Researcher: The target is a chaperone, possibly just one domain of it: MSEAVVRAIHGAGGVGALAKALGISYQAVQKWRRSGIPAERVLVVEKVSGISRSELRPDLYPPESPPSRTTRPIAANRRRA

The starting nanobody is: QVQLVESGGGLVQAGGSLRLSCAASGFTVSTATIAWFRRAPGKEREFVAAIQSTGDDTFYTDSVKGRFTISRDHAKNTVSLQMNSLRPEDTAVYYCAAKLLSDRGRYGWRYWGQGTRVTVSA

Folding the sequences together gives this model.
């Protein structure tokens, strides 16, 4: 959770940049380092940061099993290294 | 092999317009989410706008909403940013960035162009 929040902040250009893109306070974004990204913000954070919803909140957006070599996953693909 | 190249930057007076273009090679723009970022002198880069890999779902930072329009041209394999009612605070180097569907968002914005400079004079 905290690592995904850190990557989302980095992808958006920093805490201030993420806050500005979302129209919320710097302090609200900093709080997410401890509390995680609120459910209602996950999709907009994905849009701004490029970090997938399943990386940001896997409890709300579980990764799918990958289809074999199909071109379209049903949802965000599972995080795999 | 994946490459993004921005063009269309320049000097314009406040209230004017510019159209930026992001040409993609090594992938098709229909298989990627494309975003525009900008970096003003002495500041961190910031998100400007994005267009999703499927459909025309778009998102804009508040300061550009209603003034900037992001669009995709599948035939030319480009994404454009139409910038109207420009203000001096829009002065920045503008970068396009891509998240490929195959990346699953693990890396965020993995691919970046070199940038195109926009200067808005008062």
């Amino acid at each position: 959770m905290s690592e995904a929040v850190v990557r989302a902040i980095h992808g958006a250009g920093g805490v201030g940049a993420l806050a500005k893109a979302l129209g919320i306070s710097y302090q609200a974004v900093q709080k997410w380092r401890r509390s995680g990204i609120p459910a209602e913000r996950v999709l907009v954070v994905e849009k701004v940061s490029g970090i997938s919803r399943s990386e940001l909140r896997p409890d709300l957006y579980p990764p799918e099993s990958p289809p074999s070599r199909t071109t379209r996953p049903i949802a965000a693909n599972r995080r795999r290294a | 092999q994946v490459q993004l190249v921005e063009s269309g930057g320049g000097l314009v007076q406040a209230g004017g317009s510019l159209r930026l273009s992001c040409a993609a090679s090594g992938f098709t723009v229909s298989t990627a989410t494309i975003a525009w970022f900008r970096r003003a002198p002495g500041k961190e880069r910031e998100f400007v706008a994005a267009i999703q890999s499927t459909g025309d779902d778009t998102f804009y930072t508040d300061s550009v909403k209603g003034r900037f329009t992001i669009s995709r041209d599948h035939a030319k394999n480009t994404v454009s940013l139409q910038m109207n009612s420009l203000r001096p605070e829009d002065t920045a180097v503008y970068y396009c960035a891509a998240k490929l569907l195959s990346d699953r968002g693990r890396y965020g914005w993995r691919y970046w162009g070199q940038g195109t400079r926009v200067t808005v004079s008062a």

Modeller: All structures and binding outcomes here are computed predictions, not measurements.

Researcher: Take Q52M and S53W in CDR2, numbering sequentially along each chain. Gln52 grazes target Lys47, while Ser53 has no stable contact. Do you estimate that these mutations improve, impair or maintain binding?

Modeller: They likely impair it. The mutant has no reliable bound pose, so contacts cannot show which mutation is responsible.

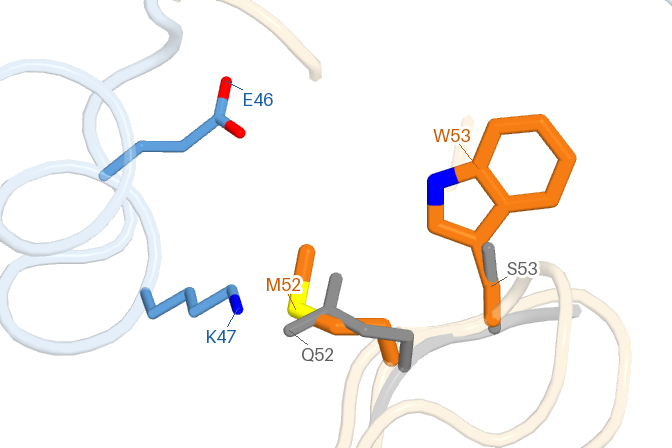
Q52M and S53W near target Glu46 and Lys47, with old side chains gray, new ones orange and target residues blue. Throughout, dashed lines are the polar contacts of just the one model drawn; the description keeps to bonds found in a majority of the models.

Researcher: Asp57 in CDR2 forms a salt bridge with target Lys47, and Arg106 in CDR3 brushes target Arg7, Ile51 and Glu55. Would a D57Q, R106G mutant bind more weakly than the baseline, or more strongly?

Modeller: More weakly, most likely. Its placement is uncertain, but neutral glutamine cannot keep the salt bridge, a plausible cost.

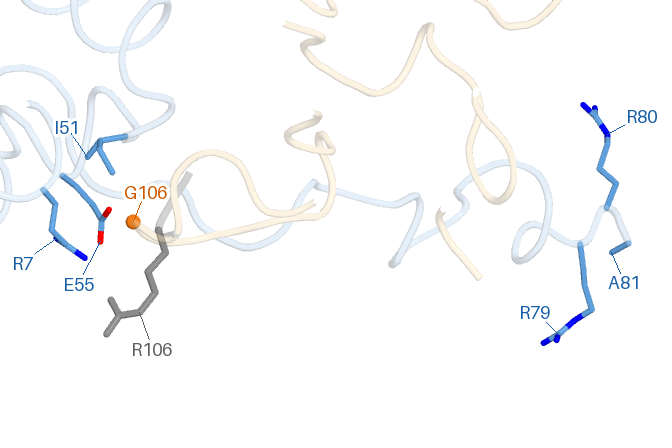
R106G with target Arg7, Ile51 and Glu55.

Researcher: Phe59 in CDR2 rests against target Val44, Lys47 and Val48. What happens with F59Y plus D57E at the salt bridge?

Modeller: Binding probably deteriorates, and no dependable pose emerges. Both mutations are conservative, suggesting that this patch is sensitive to the acid's length, an added ring hydroxyl, or both.

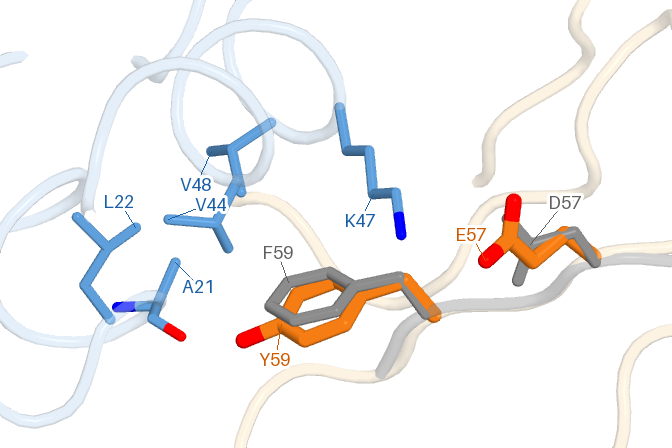
F59Y and D57E near target Val44, Lys47 and Val48.

Researcher: Trp109 in CDR3 lies against target Val48, Ser49 and Gly50, hydrogen bonding to the backbone of the first two. If we make W109H, with F59I at the Val44 patch, do we lose affinity?

Modeller: Yes, predicted affinity falls. The new contacts are unresolved, but shrinking both aromatic residues may leave too little nonpolar surface against the target.

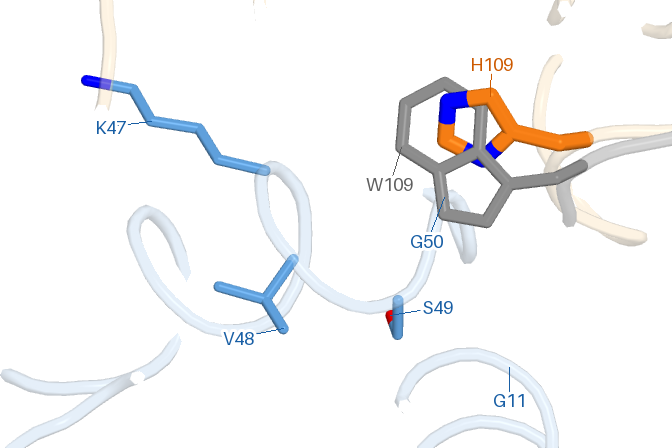
W109H beside target Val48, Ser49 and Gly50.

Researcher: Leu101 in CDR3 has no lasting contact, and Arg106 has only its light ones. Should L101R with R106G improve, impair or maintain binding?

Modeller: It likely maintains it, so the starting design remains the baseline. Arg101 finds no partner, and Gly106 skims the same residues as before. Binder Gln52 now packs against target Lys47, and the backbone of binder Gly105 hydrogen bonds to target Arg7. The Arg106 side chain seems dispensable.

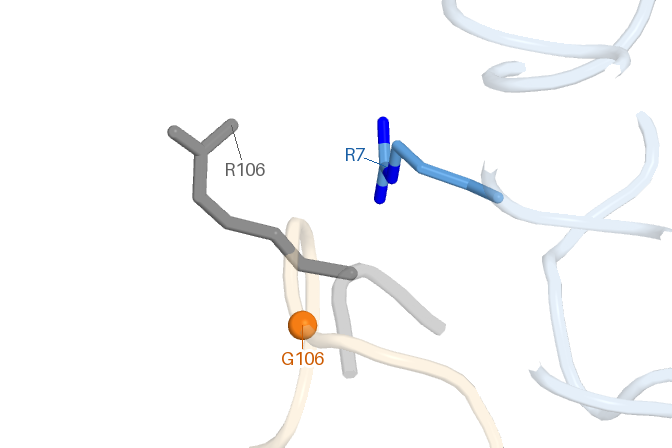
R106G near target Arg7.

Researcher: Back to the two residues meeting target Lys47: would D57R with F59Y bind more weakly or more strongly?

Modeller: More weakly, most likely, with no trustworthy pose. Arginine would replace attraction to the lysine with repulsion, though the tyrosine may also contribute.

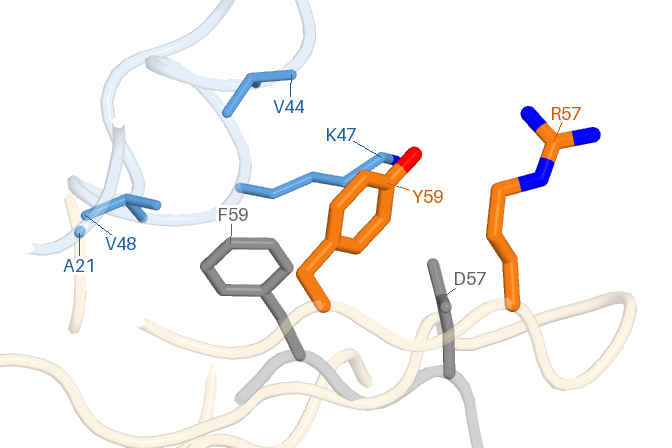
F59Y and D57R with target Ala21, Val44, Lys47 and Val48.

Researcher: What happens when Q52M and R106G come together, replacing two residues that only graze the target?

Modeller: Binding probably improves, and this mutant becomes the baseline. Met52 packs against target Glu46 and Lys47, while Gly106 brushes target Arg7 and Ile51. The binder also gains hydrogen bonds from the Gly105 backbone to target Glu55, and from Trp109 to the target's Gly11 backbone. Methionine may suit the nonpolar stems of those charged side chains, and glycine may let CDR3 settle, but neither effect is isolated.

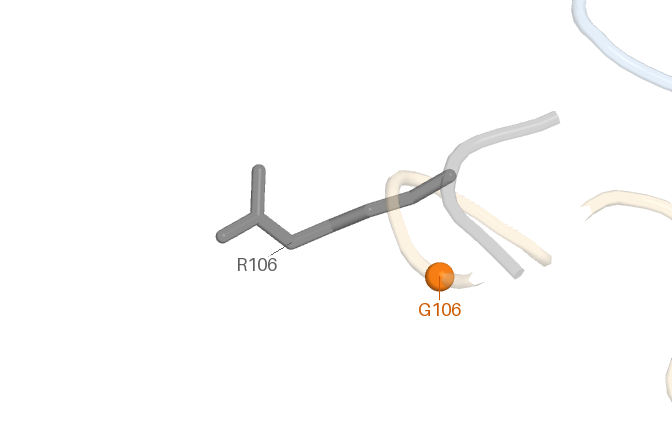
R106G, with no target residue close enough to draw.

Researcher: Ala50 in CDR2 lightly touches target Lys47, and Gly105 has that bond to Glu55. If we make A50D and G105R, do we lose affinity?

Modeller: Yes, predicted affinity falls sharply, and the binder cannot be placed reliably. Both positions may lack room for a larger, charged side chain.

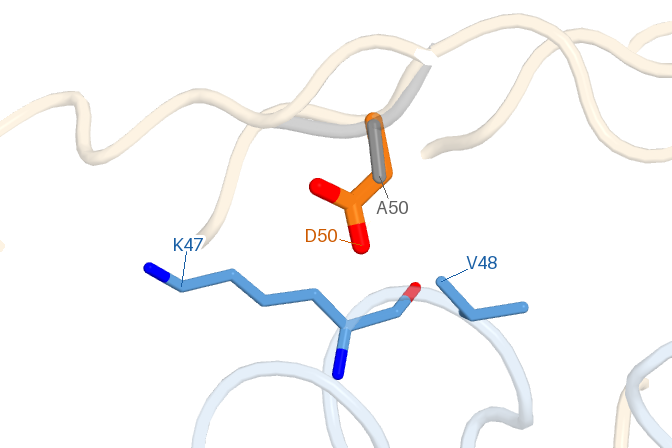
A50D near target Lys47 and Val48.

Researcher: Phe59 now covers target Ala21, Val44, Lys47 and Val48, while Trp109 covers target Gly11 and Val48 through Gly50. What is your estimate for F59Q with W109S?

Modeller: They likely impair binding severely. No convincing pose remains, presumably because smaller polar side chains cannot replace the rings' broad packing.

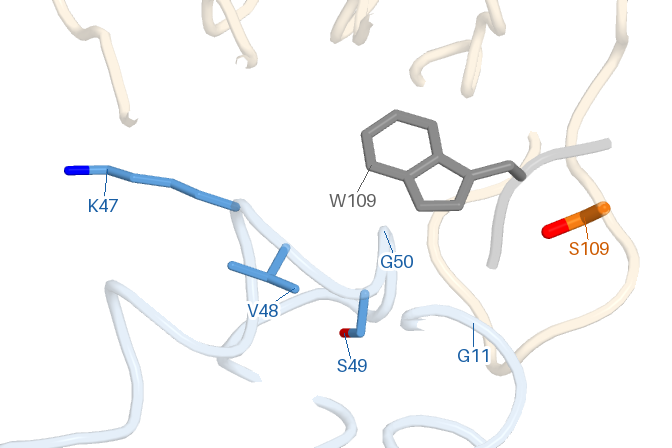
W109S with target Gly11, Val48, Ser49 and Gly50.

Researcher: In CDR3, Gly105 bonds to target Glu55 and Tyr107 leans on target His10. Would G105P with Y107S be weaker or stronger than the baseline?

Modeller: Stronger, most likely, and both are carried forward. Pro105 makes backbone hydrogen bonds with target Ser52 and packs against target Glu55. Ser107 just grazes target Ile51, and binder Lys99 gains a hydrogen bond to Ser52. Proline restricts the backbone and may hold the loop in a suitable shape, although the serine could share the credit.

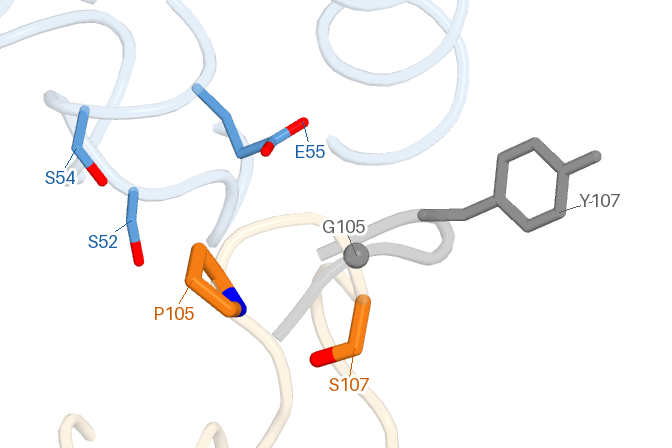
G105P and Y107S near target Ser52, Ser54 and Glu55.

Researcher: Neither Thr33 in CDR1 nor Leu101 touches the target consistently. What happens with T33N and L101R?

Modeller: Binding probably improves, making this the baseline. Neither new residue makes a stable contact, and packing is lost between Pro105 and target Glu55, and between Trp109 and target Gly11. The contacts do not explain the gain.

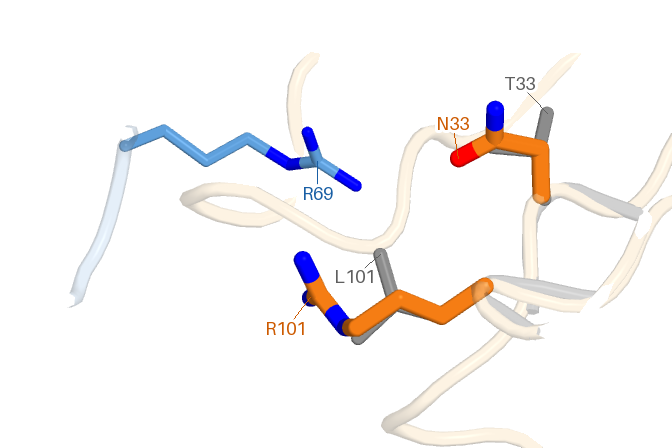
L101R and T33N with target Arg69.

Researcher: Ala50 still skims target Lys47, and Ser107 brushes target Gly50 and Ile51. Do A50D and the reversion S107Y cost affinity?

Modeller: Yes, a steep fall is predicted, with no credible pose. Earlier baselines accommodate Tyr107, and both A50D mutants fare badly, so suspicion falls on aspartate. Burying its charge could cost more than a nearby lysine repays.

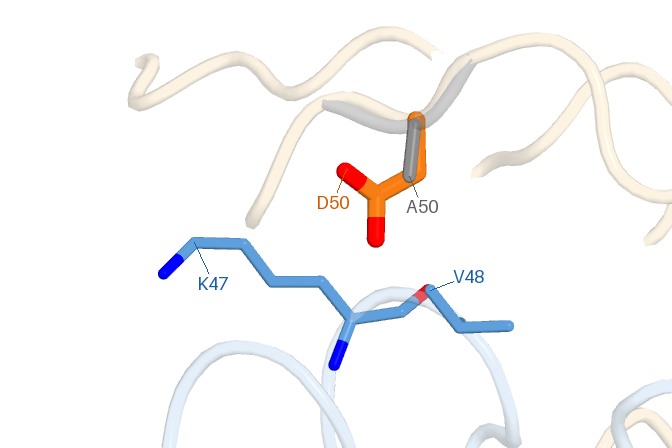
A50D beside target Lys47 and Val48.

Researcher: Phe59 sits against target Leu22, Val44, Lys47 and Val48, and Pro105 bonds to target Ser52. Do you expect F59M with P105I to improve, impair or maintain binding?

Modeller: They likely impair it greatly. Met59 keeps those partners except Leu22. Ile105 packs against target Glu55 but loses the Ser52 bonds. The binder's Gly106 backbone gains a hydrogen bond to Glu55, but Lys99 loses its bond to Ser52, and framework Glu44 loses one to the target's Ala17 backbone. A shifted loop and reduced packing may both matter.

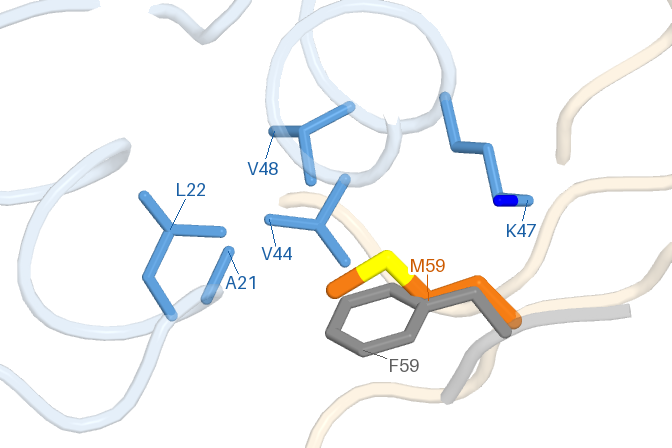
F59M among target Ala21, Leu22, Val44, Lys47 and Val48.

Researcher: Lys99 in CDR3 hydrogen bonds to target Ser52 and the Gly50 backbone. Would K99W, with F59I at the nonpolar patch, bind more weakly or more strongly?

Modeller: Much more weakly, most likely, and the pose is unresolved. Bulky tryptophan probably cannot reproduce lysine's bonds, and branched isoleucine may fit poorly where a flat ring sits.

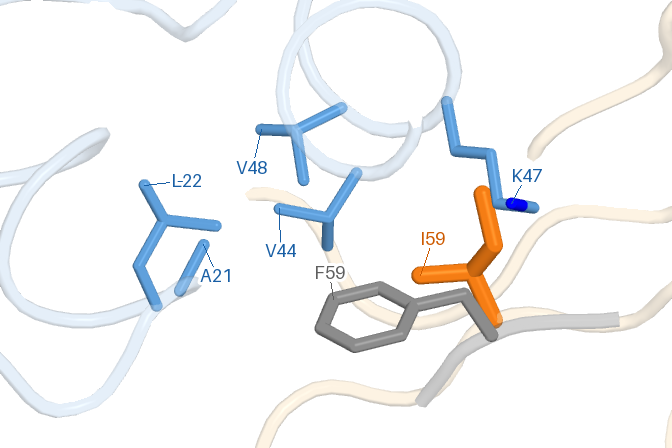
F59I near target Leu22, Val44, Lys47 and Val48.

Researcher: Arg101 has no regular partner, and Gly108 in CDR3 lightly touches target Ser49, Gly50 and Ile51. What happens with R101Y and G108K?

Modeller: Binding probably deteriorates badly. Without a reliable pose the cause is uncertain, but lysine may crowd a spot where glycine lets the loop approach closely.

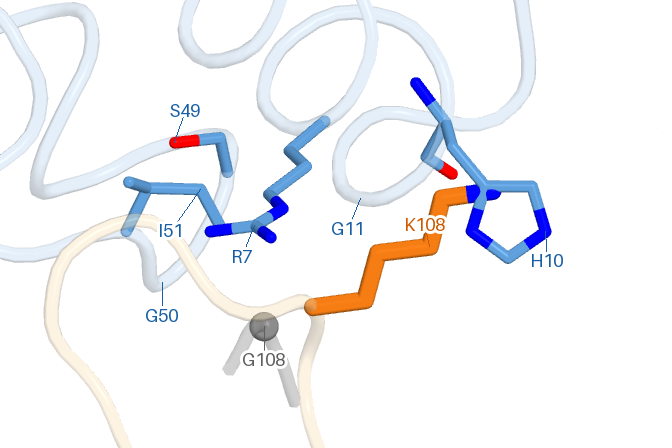
G108K with target Arg7, His10, Ser49, Gly50 and Ile51.

Researcher: If we make R101D at that noncontacting position, and P105M where the binder meets target Ser52, do we lose affinity?

Modeller: Yes, modelled affinity falls. Asp101 has no stable contact, and Met105 packs against target Glu55 without bonding to Ser52. Binder Lys99 and Glu44 again lose their bonds to target Ser52 and Ala17. The resemblance to the P105I mutant suggests that proline supports this network, though the charge reversal may matter too.

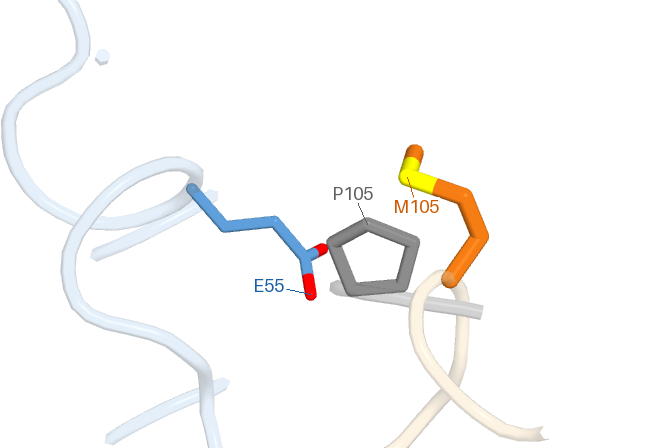
P105M beside target Glu55.

Researcher: Which design is best overall?

Modeller: The one carrying T33N, Q52M, L101R, G105P, R106G and Y107S. It has a confidently modelled interface and is predicted to bind far better than the start: QVQLVESGGGLVQAGGSLRLSCAASGFTVSTANIAWFRRAPGKEREFVAAIMSTGDDTFYTDSVKGRFTISRDHAKNTVSLQMNSLRPEDTAVYYCAAKLRSDRPGSGWRYWGQGTRVTVSA

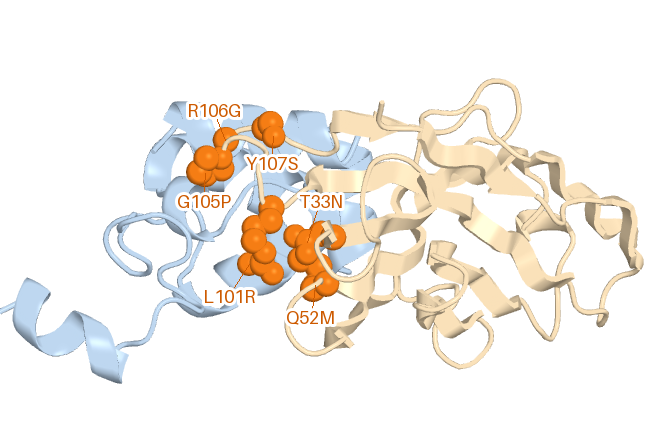
The final complex, with the target pale blue, the binder pale orange and the mutated side chains as orange spheres.

Researcher: What does this target want from a binder?

Modeller: Around the target's Val44 to Ser49 stretch, the predictions favor a short acid at binder position 57 to pair with Lys47, methionine at 52, phenylalanine at 59 and tryptophan at 109. Binder Lys99 and Pro105 supply hydrogen bonds around target Gly50 and Ser52, with small residues at binder positions 106 to 108. Asn33 and Arg101 are favored as a pair, for unclear reasons.

The framework also contributes, though no mutant probes it: Phe37 meets target Ala12, Phe47 meets target Ala21 and Val48, Glu44 bonds to target Ala17, and Glu46 forms a salt bridge with target Lys20.

The predictions disfavor replacing the binder's Asp57, Phe59, Lys99, Pro105 or Trp109, and adding aspartate at 50, tryptophan at 53 or lysine at 108. Because the mutations come in pairs, each single-position preference remains an inference.